Engineer: This site mixes exposed aromatic and aliphatic side chains with charged ones, so a binder has to cover greasy surface without stranding a charge away from water. The target is a HEAT repeat domain-containing protein from Emergencia timonensis, and the binder is an 83-residue helical minibinder.

Target sequence: MSLQRLKKLCRDDDYYVRYFAIQSFCDVFTRIHGQTAEAKQILITFLQKLIIEEEAGLVRLAIYKGLFLCGDSDASAKIVSLLVDAMKKNDNRFISPALNILCEMTDILPNDLRKQVEFYMGEI

Starting binder: SREEEEEALKVRLKEAAVELAAVLFRAIANGDEDDDAIEAIFESSASSILSLASSFPSLRRRLRRFFRDLRFFLRERRRERRR

Here is the predicted structure of the unmutated complex.
């Protein structure tokens, strides 16, 4: 029941709601079903369907975070790209959430992406 | 078992936090409440959820971050609504 409600909120009309719901859905799904390859693949499939339809950068950031945590190696580069774009636009509503997400991921990022993140954090 | 009951409570607290966000953003969009009422509902509800999370320090820390972001985005949404 609870996953079904969160899943519905991942497609809510309000992009802030989608942002929060996607992160919570991924966390709750993982707690219930574990981190098996099968569970991760189900999550990847769900998130890939969402990313096709999603236009809001903040929500796309949350989707890429979920994909990265499921082992999608391309997702971290997408997160860095979104951060770079937000910094160019000086969009503080987006920069802070993006940095917080990347900080959570720093220890598990590929070395070249970690260096890029550290470079951008030094520029701030 | 106690472990199963604790995990179920953690899940319900995460759901409650997201449901709170959905209710508040909808109230702003519909004009159902003024800004002071939105803020009061947010602070009261967030405090209650954090209190229920007191036995789960890791979850409590994540919920504090969640509510910090929610507070910021609610203020941004109210600014966007005042065109």
């Amino acid at each position: 029941m609870s996953l079904q409600r969160l899943k519905k909120l991942c497609r809510d009309d309000d992009y802030y709601v989608r942002y929060f719901a996607i992160q919570s859905f991924c966390d709750v799904f993982t707690r219930i079903h574990g981190q098996t390859a099968e569970a991760k693949q189900i999550l990847i499939t769900f998130l890939q369907k969402l990313i096709i339809e999603e236009e809001a950068g903040l929500v796309r950031l949350a989707i890429y975070k979920g994909l990265f945590l499921c082992g999608d190696s391309d997702a971290s580069a997408k997160i860095v790209s979104l951060l770079v774009d937000a910094m160019k636009k000086n969009d503080n509503r987006f920069i802070s959430p993006a940095l917080n997400i990347l900080c959570e991921m720093t220890d598990i990022l590929p070395n070249d992406l970690r260096k890029q993140v550290e470079f951008y954090m030094g520029e701030i | 078992s106690r472990e199963e009951e604790e995990e179920a409570l953690k899940v319900r607290l995460k759901e409650a936090a997201v449901e709170l966000a959905a209710v508040l953003f909808r109230a702003i969009a519909n004009g159902d409440e003024d800004d002071d009422a939105i803020e009061a509902i947010f602070e009261s509800s967030a405090s209650s959820i954090l209190s229920l999370a007191s036995s789960f320090p890791s979850l409590r820390r994540r919920l504090r971050r969640f509510f910090r972001d929610l507070r910021f985005f609610l203020r941004e949404r109210r600014r966007e609504r005042r065109r």

Analyst: All the structures and binding effects here are computed predictions, not measurements. The binder meets the target through helices 1 and 3. Each mutant is compared with the reference, the best design so far.

Engineer: How do the binder swaps Ala21Ile and Arg77Lys change binding?

Analyst: They are predicted to erode it, and no reliable pose emerges. Ala21 in helix 1 only grazes target Val17 and Phe20, while Arg77 in helix 3 forms a salt bridge with target Asp14 and rests on Tyr16. Isoleucine may crowd the interface, or lysine may poorly replace arginine's flat charged group.

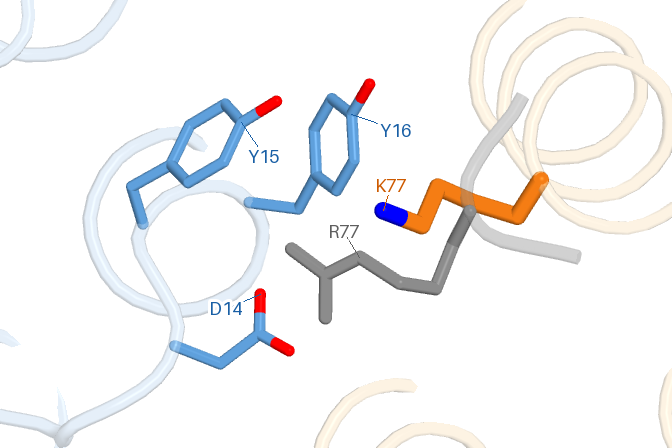
Arg77Lys laid onto the reference pose near target Asp14, Tyr15 and Tyr16, with the old side chain gray, the new one orange and target residues blue. Only one of the repeated predictions is pictured each time, with dashes for its possible hydrogen bonds; the text follows the consensus of the predictions, so the two can differ.

Engineer: How would Leu70Phe and Glu80Asn, both in helix 3, change engagement?

Analyst: Modelled engagement weakens, and the binder's placement becomes uncertain. Leu70 lies against target Phe20, where a ring may not fit. Glu80 hydrogen-bonds to target Tyr15 and pairs with Arg93, a salt bridge that neutral asparagine cannot make. Either swap could be responsible.

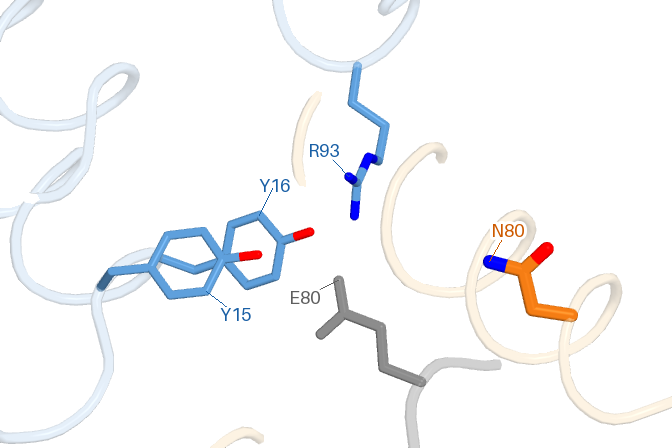
Glu80Asn laid onto the reference pose, with target Tyr15, Tyr16 and Arg93.

Engineer: Should I expect Glu19Arg with Ala21Gly to boost binding?

Analyst: No, expect a decline, with no dependable pose to inspect. Glu19 in helix 1 pairs with target Arg5, so arginine would probably turn attraction into repulsion. Glycine may also loosen the helix.

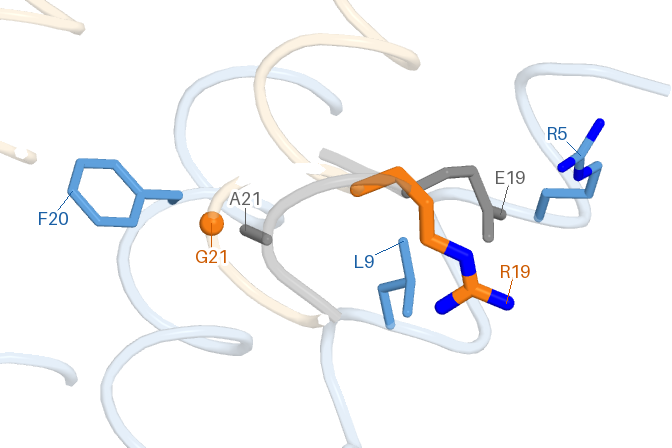
Glu19Arg and Ala21Gly, with target Arg5, Leu9 and Phe20.

Engineer: Does Lys14Arg with Glu80Asp disrupt association?

Analyst: No, predicted association is about the same, so the reference stays. In helix 1, Arg14 keeps lysine's salt bridge to target Asp27 and its contact with Val28, but no longer sits against the like-charged Arg31. Binder Asp80 still pairs with target Arg93 but loses the hydrogen bond to Tyr15. Conserving both charges may be what makes this tolerable.

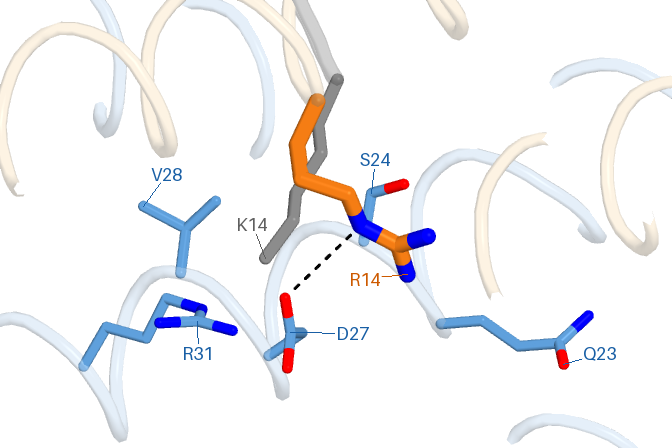
Lys14Arg, with target Ser24, Asp27, Val28 and Arg31.

Engineer: Explain briefly how Val18Leu changes binding.

Analyst: It erodes predicted binding, and the mutant cannot be placed with confidence. Val18, in helix 1, nestles against target Leu6 and Ala21. Leucine is also hydrophobic but reaches farther, so this lone swap suggests that space there is tight.

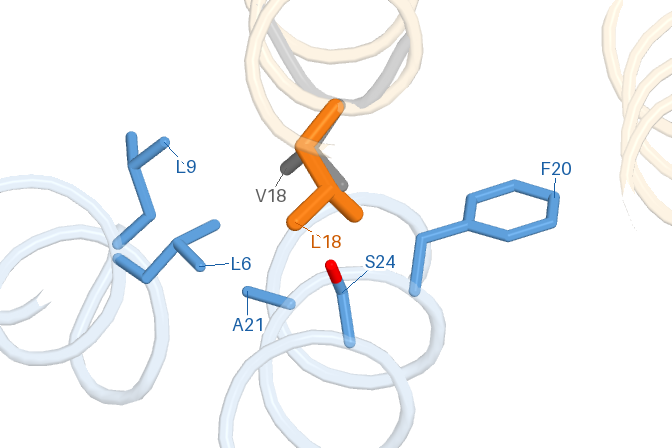
Val18Leu laid onto the reference pose, with target Leu6, Leu9, Phe20 and Ala21.

Engineer: How would Arg2Glu and Ala29Asp change engagement?

Analyst: They weaken computed engagement and leave the pose unresolved. Neither helix 1 residue touches the target consistently in the reference, so the contacts don't explain this result.

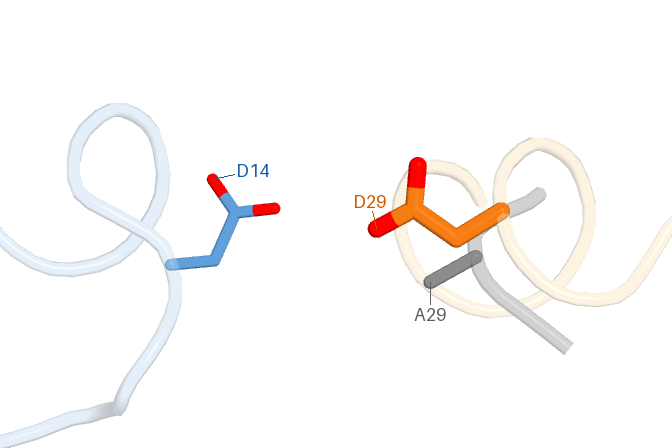
Ala29Asp, with target Asp14.

Engineer: Should I expect a boost from Phe25Tyr and Phe72Leu?

Analyst: No, a decline is predicted, without a trustworthy pose. Phe25 in helix 1 covers target Asp14, Tyr16 and Val17, and Phe72 in helix 3 leans on target Arg93. The added hydroxyl may be awkward to bury, or leucine may cover the arginine less well than a flat ring.

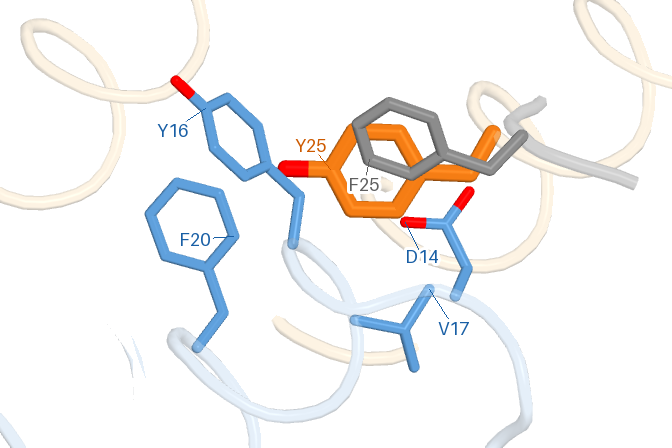
Phe25Tyr, with target Asp14, Tyr16, Val17 and Phe20.

Engineer: Do Val11Ile and Ile41Arg disrupt association?

Analyst: No, predicted association is greatly promoted, and this mutant becomes the reference. In helix 1, Ile11 keeps valine's contact with target Val28 and also reaches Ile32, plausibly burying more hydrophobic surface. Position 41, in helix 2, has no lasting target contact before or after. Binder Arg62 also no longer sits near the like-charged target Arg31. Neither swap can take the credit alone.

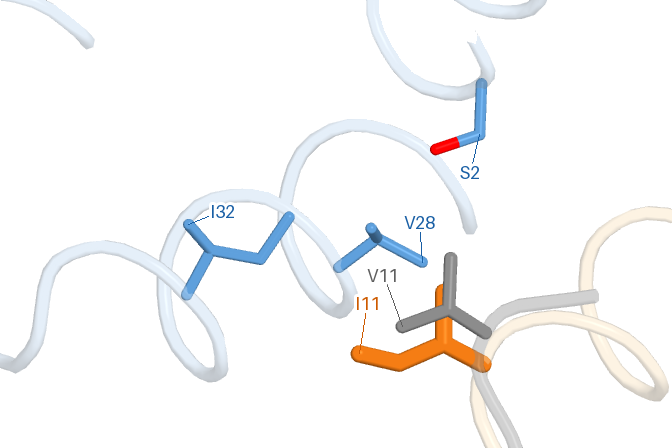
Val11Ile, with target Ser2, Val28 and Ile32.

Engineer: What do Lys14Trp and Phe66Leu do to binding?

Analyst: They erode it severely in the prediction. Trp14 still touches target Asp27 and Val28 but gives up the salt bridge, although binder Arg62 now pairs with that aspartate. In helix 3, Leu66 meets target Phe20 as phenylalanine did. Tryptophan's bulk or the loss of ring-to-ring packing at 66 could be the cost.

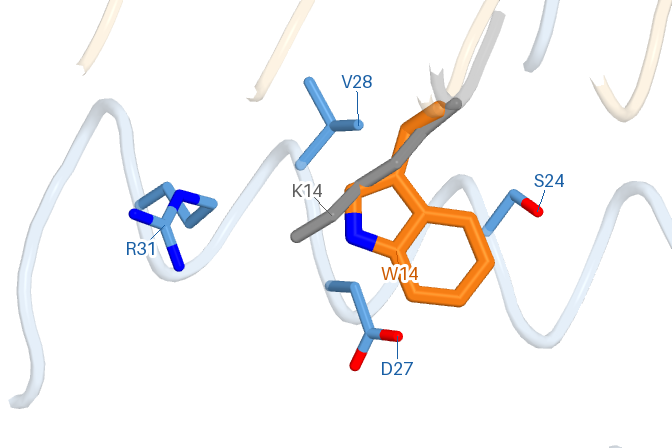
Lys14Trp, with target Ser24, Asp27, Val28 and Arg31.

Engineer: How would Lys10Trp change engagement?

Analyst: It strengthens modelled engagement and is carried into the reference. Lys10, in helix 1, holds a positive charge near target Arg31, whereas tryptophan lies across Asp27, Val28 and Arg31. The likely benefit is trading repulsion for broad packing. Among other shifts, binder Glu6 gains a salt bridge to target Arg31, while binder Ile11 leaves target Val28.

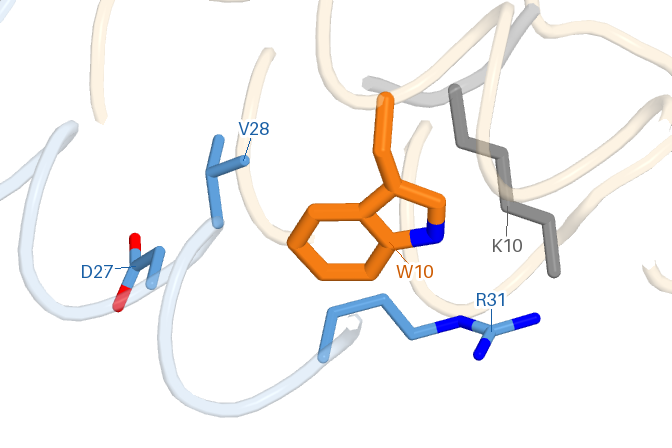
Lys10Trp, with target Asp27, Val28 and Arg31.

Engineer: Should I expect Glu6Tyr with Phe25Val to boost binding?

Analyst: No, expect a steep decline. Tyr6 in helix 1 still touches target Arg31 but loses the salt bridge. Phe25 in this reference sits on target Tyr16 and Phe20, whereas valine meets Asp14, Tyr16 and Val17. The lost charge pair may matter, as may valine's short, branched shape, which suits helices poorly.

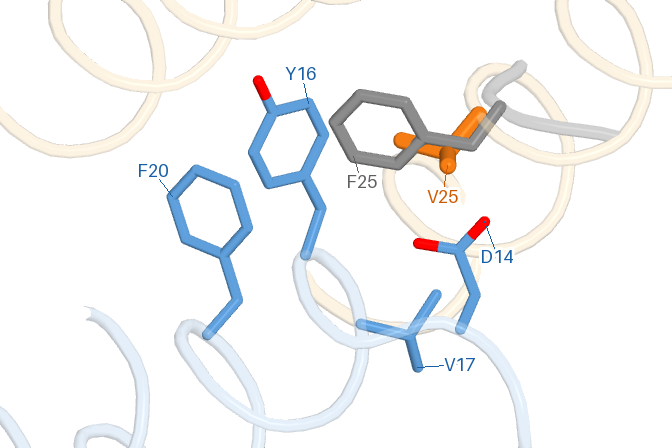
Phe25Val, with target Asp14, Tyr16, Val17 and Phe20.

Engineer: Does Phe73His disrupt association?

Analyst: No, computed association is essentially unaffected, and Phe73 stays. In helix 3, histidine retains the contacts with target Tyr16, Phe20, Leu58 and Pro97. It loses target Tyr19, which gains a hydrogen bond from binder Asp69. A smaller, more polar ring seems able to do much the same job.

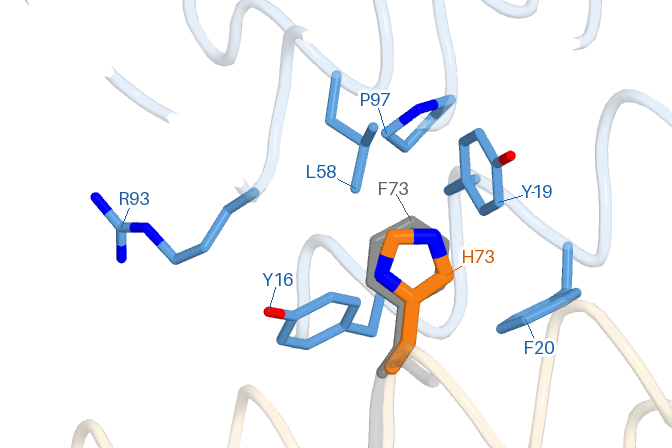
Phe73His, with target Tyr16, Tyr19, Phe20, Leu58 and Pro97.

Engineer: How does Arg77His change binding?

Analyst: It erodes predicted binding. Histidine stays against target Tyr16, but the salt bridge to Asp14 is gone. Since histidine is shorter and mostly neutral, this single swap suggests that arginine's charge and reach matter here.

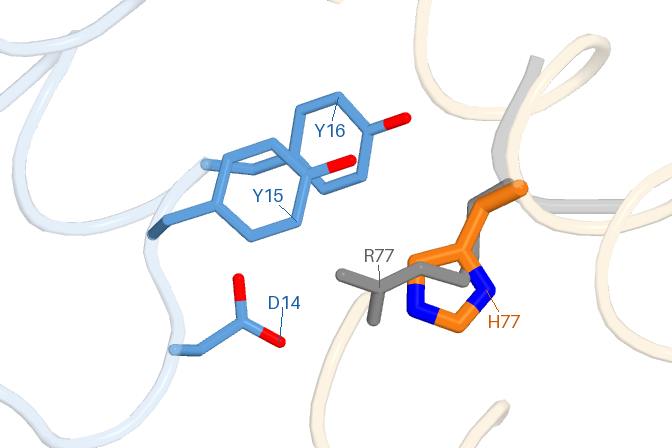
Arg77His, with target Asp14, Tyr15 and Tyr16.

Engineer: How would Glu3Ala and Glu6Leu, early in helix 1, change engagement?

Analyst: They leave modelled engagement about level and are not kept. Glu3 only brushes target Arg31 and Glu6 pairs with it, while neither replacement holds a target contact. That salt bridge looks dispensable, though packing shifts farther along the helix may compensate. This casts some suspicion on valine in the Glu6Tyr and Phe25Val mutant.

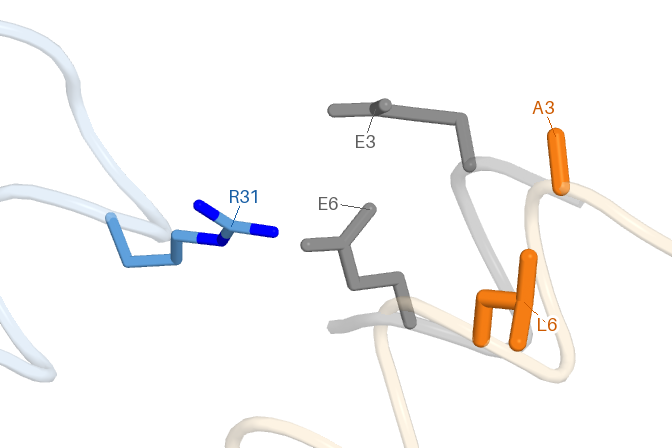
Glu6Leu and Glu3Ala, with target Arg31.

Engineer: Should I expect Arg62Tyr and Leu70Trp to boost binding?

Analyst: No, expect a large decline, with no convincing bound arrangement. In the reference's helix 3, Arg62 pairs with target Asp27 and Leu70 touches target Phe20. Tyrosine removes the charge, and tryptophan may be too bulky. Leu70Phe also appears in a mutant that falls behind, but neither ring is tested alone.

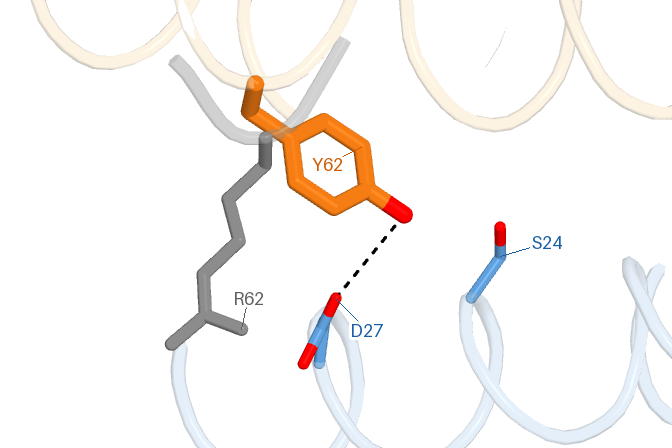
Arg62Tyr, with target Ser24 and Asp27.

Engineer: Do Lys14Phe and Phe25Leu disrupt association?

Analyst: No, association is predicted to improve, and both join the reference. Phe14 gives up lysine's salt bridge to target Asp27 but stays on Ser24 and Val28. Leu25 keeps target Tyr16 and releases Phe20, which binder Val18 now touches. A modest ring may suit the nonpolar surface of target Val28, though the swaps' contributions can't be separated. Losing that salt bridge therefore seems insufficient to explain the drop with Lys14Trp and Phe66Leu.

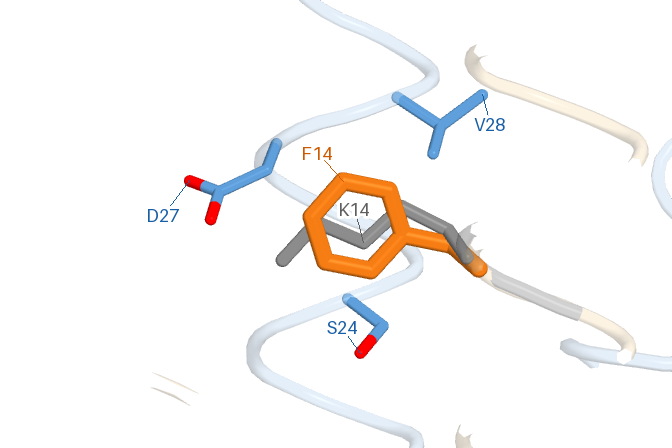
Lys14Phe, with target Ser24, Asp27 and Val28.

Engineer: Explain how Asp69Met changes binding.

Analyst: It leaves predicted binding about as it is, so Asp69 stays. From helix 3, methionine keeps the contact with target Phe20 and adds Pro97 and Asn100. Meanwhile target Arg93 loses packing from binder Phe72 and gains it from binder Glu80. Touching more of the target brings no evident benefit here.

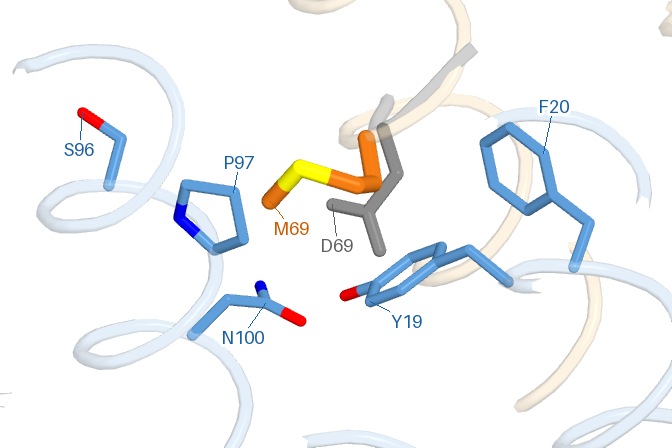
Asp69Met, with target Phe20, Pro97 and Asn100.

Engineer: How would Trp10Met with Ile11Val change engagement?

Analyst: Computed engagement is roughly unchanged, and the reference stands. Met10 covers target Asp27, Val28 and Arg31 as tryptophan does. Val11 touches target Ser2 and Val28 in place of isoleucine's Leu3 and Ile32, and binder Glu3 loses a salt bridge to target Arg31. Position 10 apparently needs no ring, and isoleucine at 11 seems inessential alongside methionine.

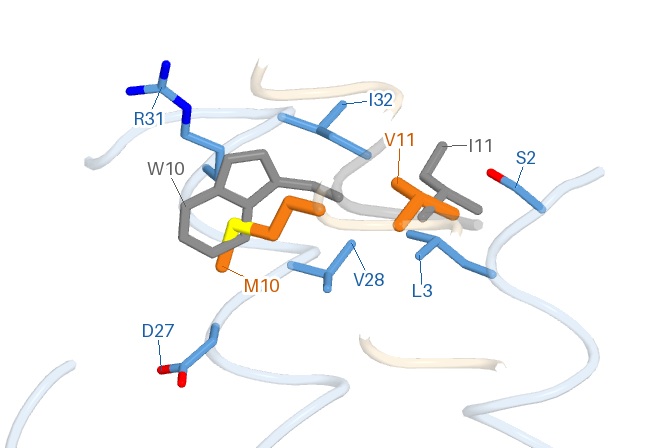
Ile11Val and Trp10Met, with target Ser2, Leu3, Asp27, Val28, Arg31 and Ile32.

Engineer: Which design comes out best overall?

Analyst: The one carrying Lys10Trp, Val11Ile, Lys14Phe, Phe25Leu and Ile41Arg. It is predicted to be far better than the start, with a confidently modelled interface.

Final binder: SREEEEEALWIRLFEAAVELAAVLLRAIANGDEDDDAIEARFESSASSILSLASSFPSLRRRLRRFFRDLRFFLRERRRERRR

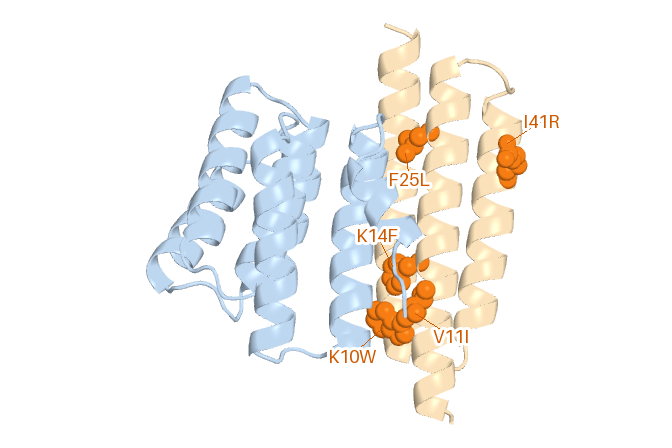
The whole final complex, with the target pale blue, the binder pale orange and side chains that differ from the start as orange spheres.

Engineer: What does this target want from a binder?

Analyst: On helix 1, the predictions favor hydrophobic side chains at 10, 11 and 14, covering the area around target Val28, Arg31 and Ile32. The clearest evidence is for replacing lysine at 10 with a large, uncharged residue. Farther along, they favor compact valine over leucine at 18, and accept leucine at 25 against target Tyr16.

On helix 3, binder Phe66, Leu70 and a ring at 73 gather around target Phe20. Complementary charges border this hydrophobic center. Binder Arg77 with target Asp14 is the best supported pair, and the favored design also has binder Glu19, Arg62 and Glu80 paired with target Arg5, Asp27 and Arg93, respectively.

The predictions argue against removing or reversing those charges, and against rings at 70, replacing Ala21, or tyrosine or valine at 25. Apart from the one about Arg77, those warnings come from paired swaps and remain tentative.